# Mutations in a minibinder against a Prevotellaceae metallohydrolase

The target is a D-Ala-D-Ala carboxypeptidase family metallohydrolase from Prevotellaceae.

Target sequence: MMDLDLKERISQHFLVAEVVKTCSEDVDNTVINNARRLAETCLEPVRCRINRPLIVNSWYRSVKYNASVGGKRSSQHIRGEAVDIHLDADCWKIQLGELVPLFKHYADYDQLIVESSPTAHWLHVSHTERHENRHQYLRIKTH

Starting binder sequence: MSLSSSLSGSSESKEFKKDMKEGFKEAWIAEFDAPPPSESEVEEAVDEALKNNLSFEEVILERFKQ

The predicted pose of the binder on its target:
Amino acid sequence: MMDLDLKERISQHFLVAEVVKTCSEDVDNTVINNARRLAETCLEPVRCRINRPLIVNSWYRSVKYNASVGGKRSSQHIRGEAVDIHLDADCWKIQLGELVPLFKHYADYDQLIVESSPTAHWLHVSHTERHENRHQYLRIKTH
Amino acid sequence: MSLSSSLSGSSESKEFKKDMKEGFKEAWIAEFDAPPPSESEVEEAVDEALKNNLSFEEVILERFKQ
Repeated sequence: MMDLDLKERISQHFLVAEVVKTCSEDVDNTVINNARRLAETCLEPVRCRINRPLIVNSWYRSVKYNASVGGKRSSQHIRGEAVDIHLDADCWKIQLGELVPLFKHYADYDQLIVESSPTAHWLHVSHTERHENRHQYLRIKTH
Repeated sequence: MSLSSSLSGSSESKEFKKDMKEGFKEAWIAEFDAPPPSESEVEEAVDEALKNNLSFEEVILERFKQ
């Protein structure tokens, strides 16, 4: 059983609490270390430049939780290597259009996925130390 | 990214600026349901945003809503 200090920072602007926001089951040090790498290599460079909060929707998912929400068995969320984020809702369309080029330029991402539906919009960002990061950019629109 | 990589002093890469212009146009269309400004106006807005460290929202307010 891992003791979590939810107020502990994994980076300048992000807390352990945000990594386990939707799920803390089976979290371990490997997950927390991956989340730290993701925050330092991808989130912080952009966060510091825009000087506005990046709001975490979902980060770590246990294997069980990931399956329950229809996630793929290969999801990087299971390892703490991916995070879904957004900005404040009132200006999300303009702000999201700004974020993509900032992540493409400043972040060492594996995947950068803009996801949108009629009711929700977010950016999926991942980073891994297990192989060279792909810098794969996708836009996914659901109806 | 190498420490010897020089991004300061000249310009952002052509690819970065292209992406910024595309992002600006996409955001405009999505927010206003209208054609984006001309290519030159978009470029000027993006250049101003980069030069003055402005968000797209700020530059839109300054240049298009006066």

However plausible, the structures and binding effects described here are computed predictions, not measurements.

## Gly23 to Met

Gly23, in the binder's first helix, lightly brushes target Gly97. With methionine here, engagement with the target likely fades, and the starting design remains the incumbent. The mutant cannot be placed reliably on the target, perhaps because the helix lies too close to admit a side chain.

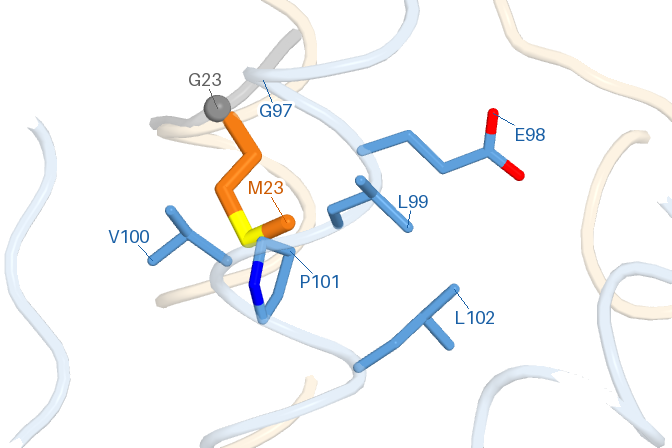
Gly23 to Met, overlaid on the incumbent's pose near target Gly97 and Pro101, with the old residue gray, the new orange and target residues blue. Only one of the repeated predictions is pictured each time, with dashes for its possible hydrogen bonds; the text goes by what most predictions agree on, which may be fewer bonds.

## Phe16 to Gln

Phe16, also in the first helix, rests against target Pro101, Leu102 and His105. If it becomes glutamine, the binder is predicted to bind less strongly. No dependable binding mode emerges, suggesting that a flexible, polar amide cannot replace the ring on this largely nonpolar patch.

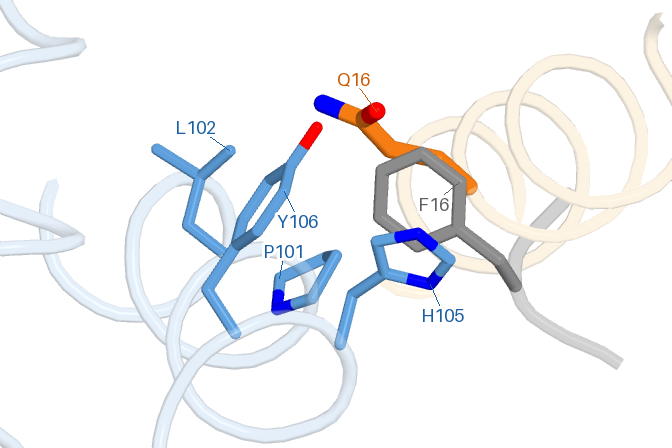
Phe16 to Gln, beside target Pro101, Leu102, His105 and Tyr106.

## Glu31 to Gln

Further along the helix, Glu31 lies against target Ile94. Once glutamine is introduced, the modelled interaction strengthens, and this mutant becomes the incumbent. Gln31 meets the same isoleucine, so the contacts do not explain the gain, although a neutral amide may be easier than a carboxylate to bury beside a hydrophobic residue.

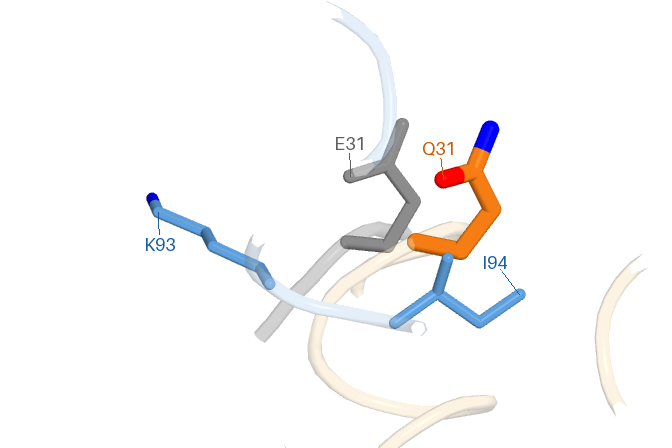
Glu31 to Gln, beside target Lys93 and Ile94.

## Trp28 to Phe

Trp28, in the first helix, has no persistent contact with the target. The phenylalanine mutant shows a gain in predicted affinity, and Phe28 joins Gln31 in the incumbent. The new ring also lacks a lasting contact, but binder Phe16 exchanges target Pro101 for Tyr106. The benefit may be indirect, with the smaller ring altering how the helix settles.

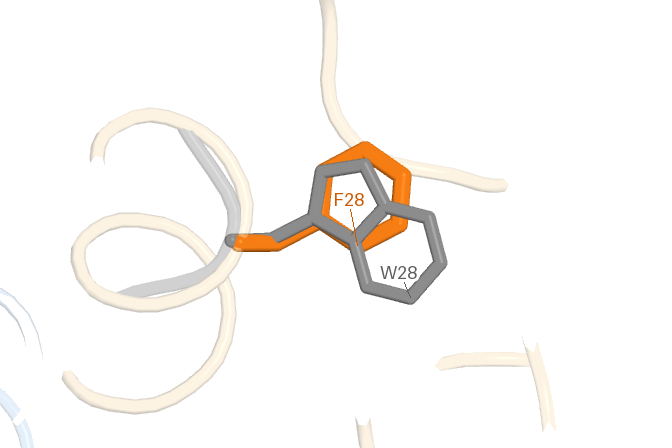
Trp28 to Phe, with no target residue near enough to draw.

## Gly23 to Phe

This mutation puts an aromatic ring on binder Gly23, which only grazes target Gly97. Interaction with the target is expected to be strongly disfavoured. The complex has no well-defined arrangement, consistent with the crowding inferred for methionine.

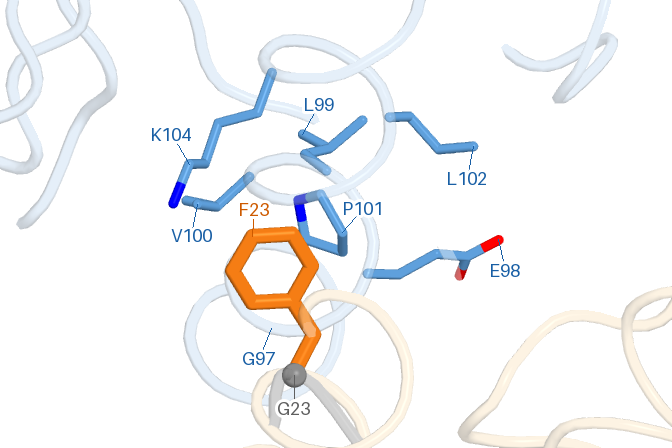
Gly23 to Phe, overlaid on the incumbent's pose near target Gly97, Pro101 and Lys104.

## Ala27 to Ile

Ala27, one turn beyond Gly23 in the binder, sits against target Ile94. In the isoleucine mutant, predicted recognition of the target is much poorer. Its placement is uncertain. Although isoleucine is chemically suited to a hydrophobic neighbour, its branched side chain probably needs more room than exists here.

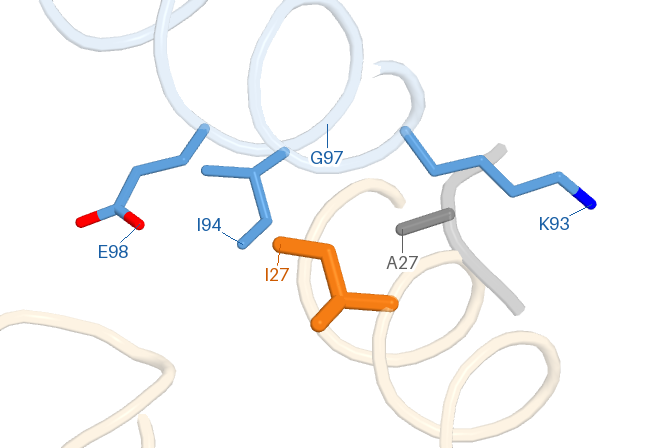
Ala27 to Ile, beside target Lys93, Ile94, Gly97 and Glu98.

## Gly23 to Ala

Alanine adds just a methyl group where binder Gly23 skims target Gly97. This mutant's engagement with the target likely fades sharply. As with methionine and phenylalanine, no reliable complex is found, which suggests that the position needs the absence of a side chain.

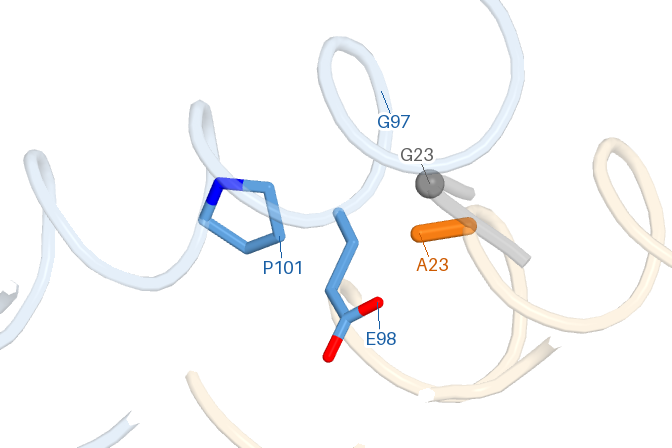
Gly23 to Ala, beside target Gly97, Glu98 and Pro101.

## Glu26 to Ala

Glu26, in the first helix, forms a salt bridge with target Arg139. If it is trimmed to alanine, the binder is predicted to bind far less strongly. Ala26 finds no stable partner and the binder shifts, with its Phe16 regaining target Pro101 and its Gln31 leaving target Ile94. The charge pair plausibly helps to orient the helix.

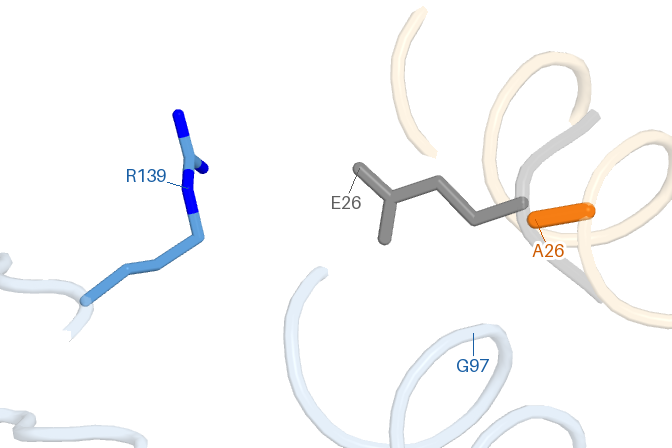
Glu26 to Ala, with target Gly97 and Arg139.

## Phe16 to Tyr

In the incumbent, Phe16 contacts target Leu102, His105 and Tyr106. Once tyrosine takes its place, the computed interaction weakens greatly. The mutant has no trustworthy bound position despite keeping the ring. Its added hydroxyl may clash, or be buried without a hydrogen-bonding partner.

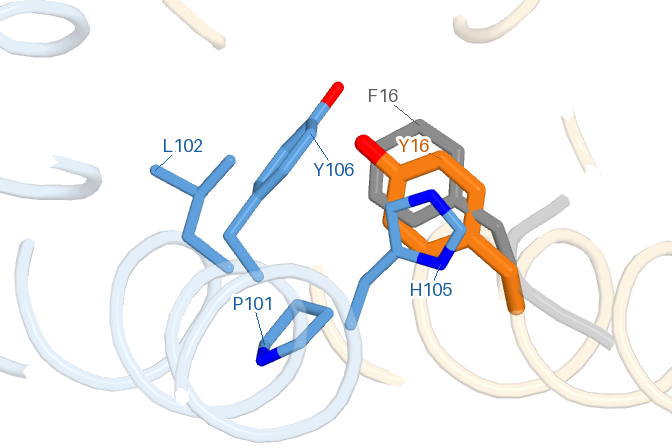
Phe16 to Tyr, beside target Pro101, Leu102, His105 and Tyr106.

## Ala27 to Asn

Asparagine brings a polar amide to the place where binder Ala27 meets target Ile94. The result is a large loss in predicted affinity. The binding geometry is unresolved, as it is with isoleucine. Since polar and nonpolar replacements fare alike, size is the likelier cause.

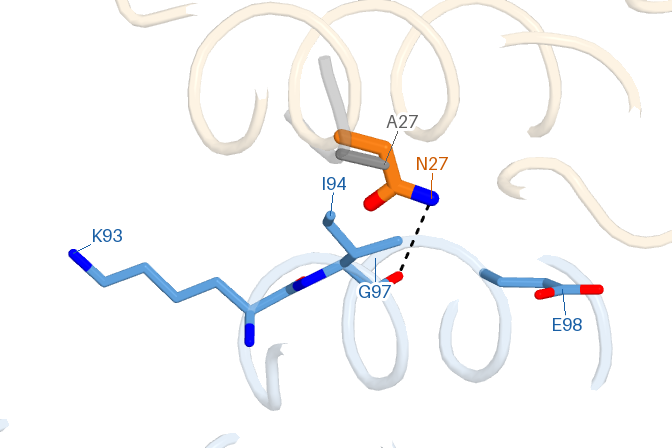
Ala27 to Asn, beside target Lys93, Ile94, Gly97 and Glu98.

## Phe16 to Glu

Glutamate replaces the binder ring that leans on target Leu102, His105 and Tyr106. Under this mutation, interaction is predicted to be heavily disfavoured. No convincing complex results, plausibly because ring packing is lost and a charge is costly to bury. Every replacement tried here is more polar than phenylalanine.

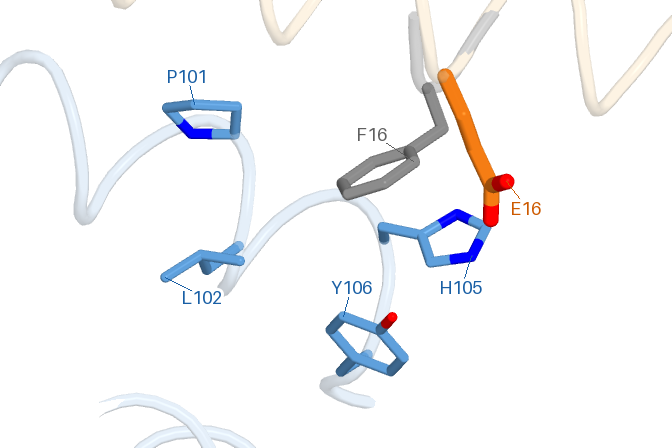
Phe16 to Glu, overlaid on the incumbent's pose near target Leu102, His105 and Tyr106.

## Ala27 to Gly

Glycine removes the methyl group from binder Ala27, which touches target Ile94. In this mutant, predicted recognition of the target is far better, and the incumbent now carries Gly27, Phe28 and Gln31.

Gly27 itself makes only glancing contact with target Lys93, Ile94 and Gly97. The binder shifts, however, and its third helix gains contacts, Glu57 with target Gln95 and Ile60 with target Ile94. Glycine usually costs helix stability, but here it probably permits a closer fit that outweighs this cost.

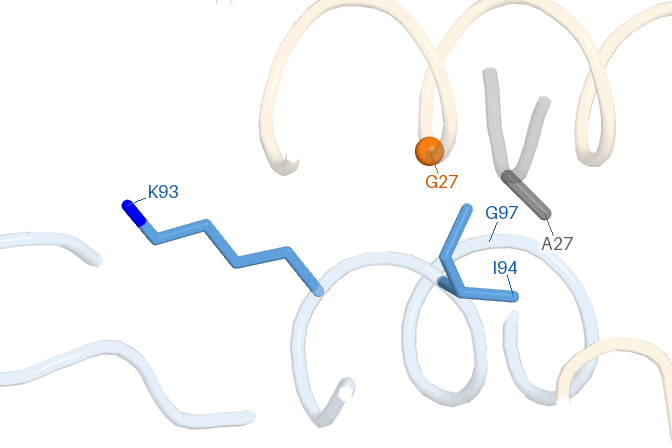
Ala27 to Gly, beside target Lys93, Ile94 and Gly97.

## Phe24 to Tyr

Phe24, in the first helix, just reaches target Gly97. The tyrosine mutant's engagement with the target likely fades, and the incumbent stands. Tyr24 keeps the same marginal contact, so the interface offers no clear explanation. The hydroxyl might disturb the binder's own packing.

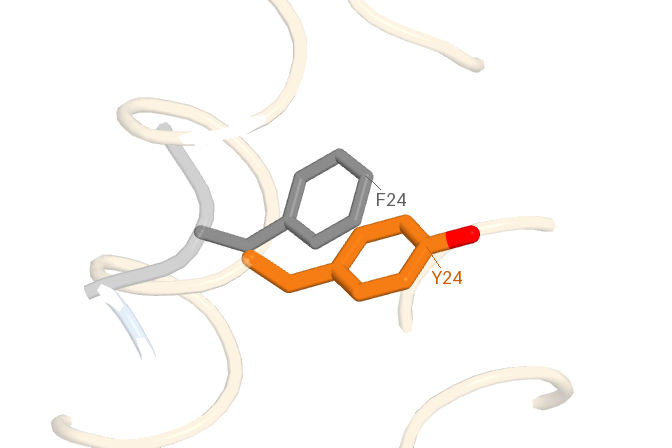
Phe24 to Tyr, with no target residue near enough to draw.

## Gln31 to Ile

In the current incumbent, Gln31 nestles against target Cys91, Lys93 and Ile94 and hydrogen-bonds to the backbone of target Trp92 and Lys93. If it is changed to isoleucine, the binder is expected to bind much less strongly. The mutant lacks a dependable orientation on the target. An isoleucine side chain cannot form those hydrogen bonds, which probably accounts for much of the loss.

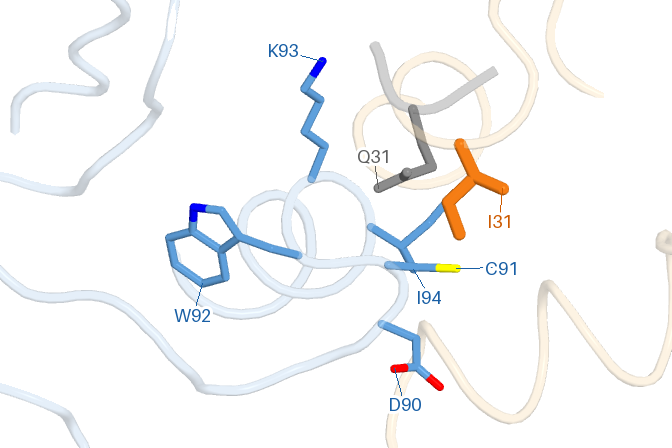
Gln31 to Ile, overlaid on the incumbent's pose near target Cys91, Trp92, Lys93 and Ile94.

## Gly27 to Met

Binder Gly27 passes lightly over target Lys93, Ile94 and Gly97. Once methionine is introduced, the modelled interaction weakens severely. No bound arrangement can be assigned with confidence. Even a flexible side chain appears too large, in keeping with the isoleucine and asparagine mutants.

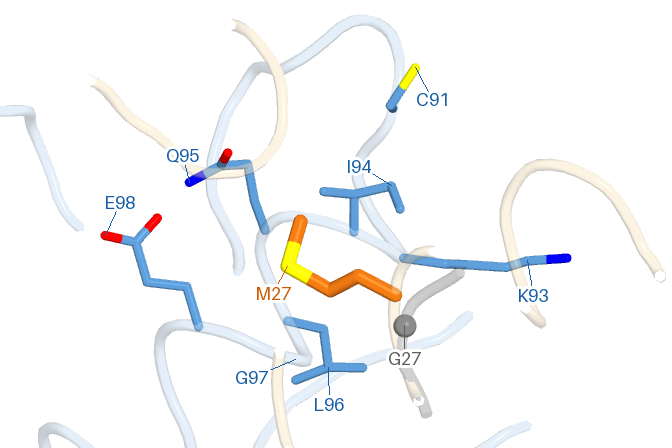
Gly27 to Met, overlaid on the incumbent's pose near target Lys93, Ile94 and Gly97.

## Ser55 to Gln

Ser55, in the loop before the binder's third helix, makes faint contact with target Arg52, Gln95 and Glu98. The glutamine mutant shows a large loss in computed affinity and is not kept. Gln55 hydrogen-bonds to target Arg52 and the backbone of target Ile50, while binder Phe16 loses target Tyr106. The longer side chain may gain its local bonds at the expense of the fit elsewhere.

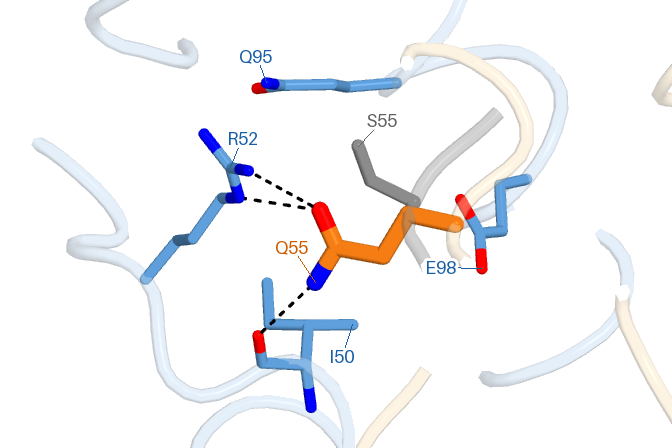
Ser55 to Gln, beside target Ile50, Arg52, Gln95 and Glu98.

## Ala27 to Gly, Trp28 to Phe and Glu31 to Gln together

The best design overall combines these three mutations. It is predicted to bind far better than the starting design, and its interface is modelled with confidence.

Final binder sequence: MSLSSSLSGSSESKEFKKDMKEGFKEGFIAQFDAPPPSESEVEEAVDEALKNNLSFEEVILERFKQ

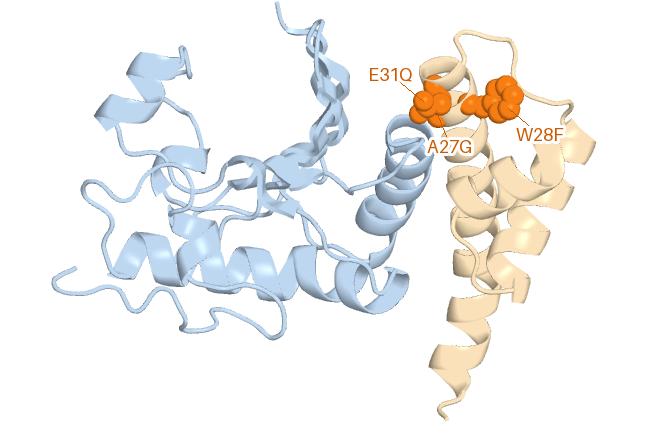
The final complex, with the target pale blue, the binder pale orange and the side chains that differ from the start as orange spheres.

## What the target asks of a binder

The predictions favour an interface carried by the binder's first and third helices. In the first, Phe16 supplies a nonpolar ring to target Leu102, His105 and Tyr106, while Asp19 and Met20 cover target Pro101. Binder Ala30 meets target Lys93, binder Phe32 meets target Ile94, and the neutral amide of binder Gln31 bonds to the target backbone at Trp92 and Lys93.

In the third helix, Phe56 lies on target Gly97 and Glu98 and uses its backbone to hydrogen-bond to target Gln95 and Glu98. Binder Glu57 bonds to the backbone of target Asp90 and Cys91, despite the aspartate's like charge, and binder Ile60 adds hydrophobic contact with target Ile94. No alternatives are tested at these three binder positions.

A close fit also seems to matter. The predictions favour glycine at binder positions 23 and 27, serine over glutamine at 55, and phenylalanine over tyrosine at 24 and over tryptophan at 28. They support keeping Glu26, although its salt bridge to target Arg139 is tested only before Gly27 is introduced and is not among the final design's main contacts. They disfavour polar groups at position 16, a hydrophobic substitute for the amide at 31, and any added bulk at 23 or 27.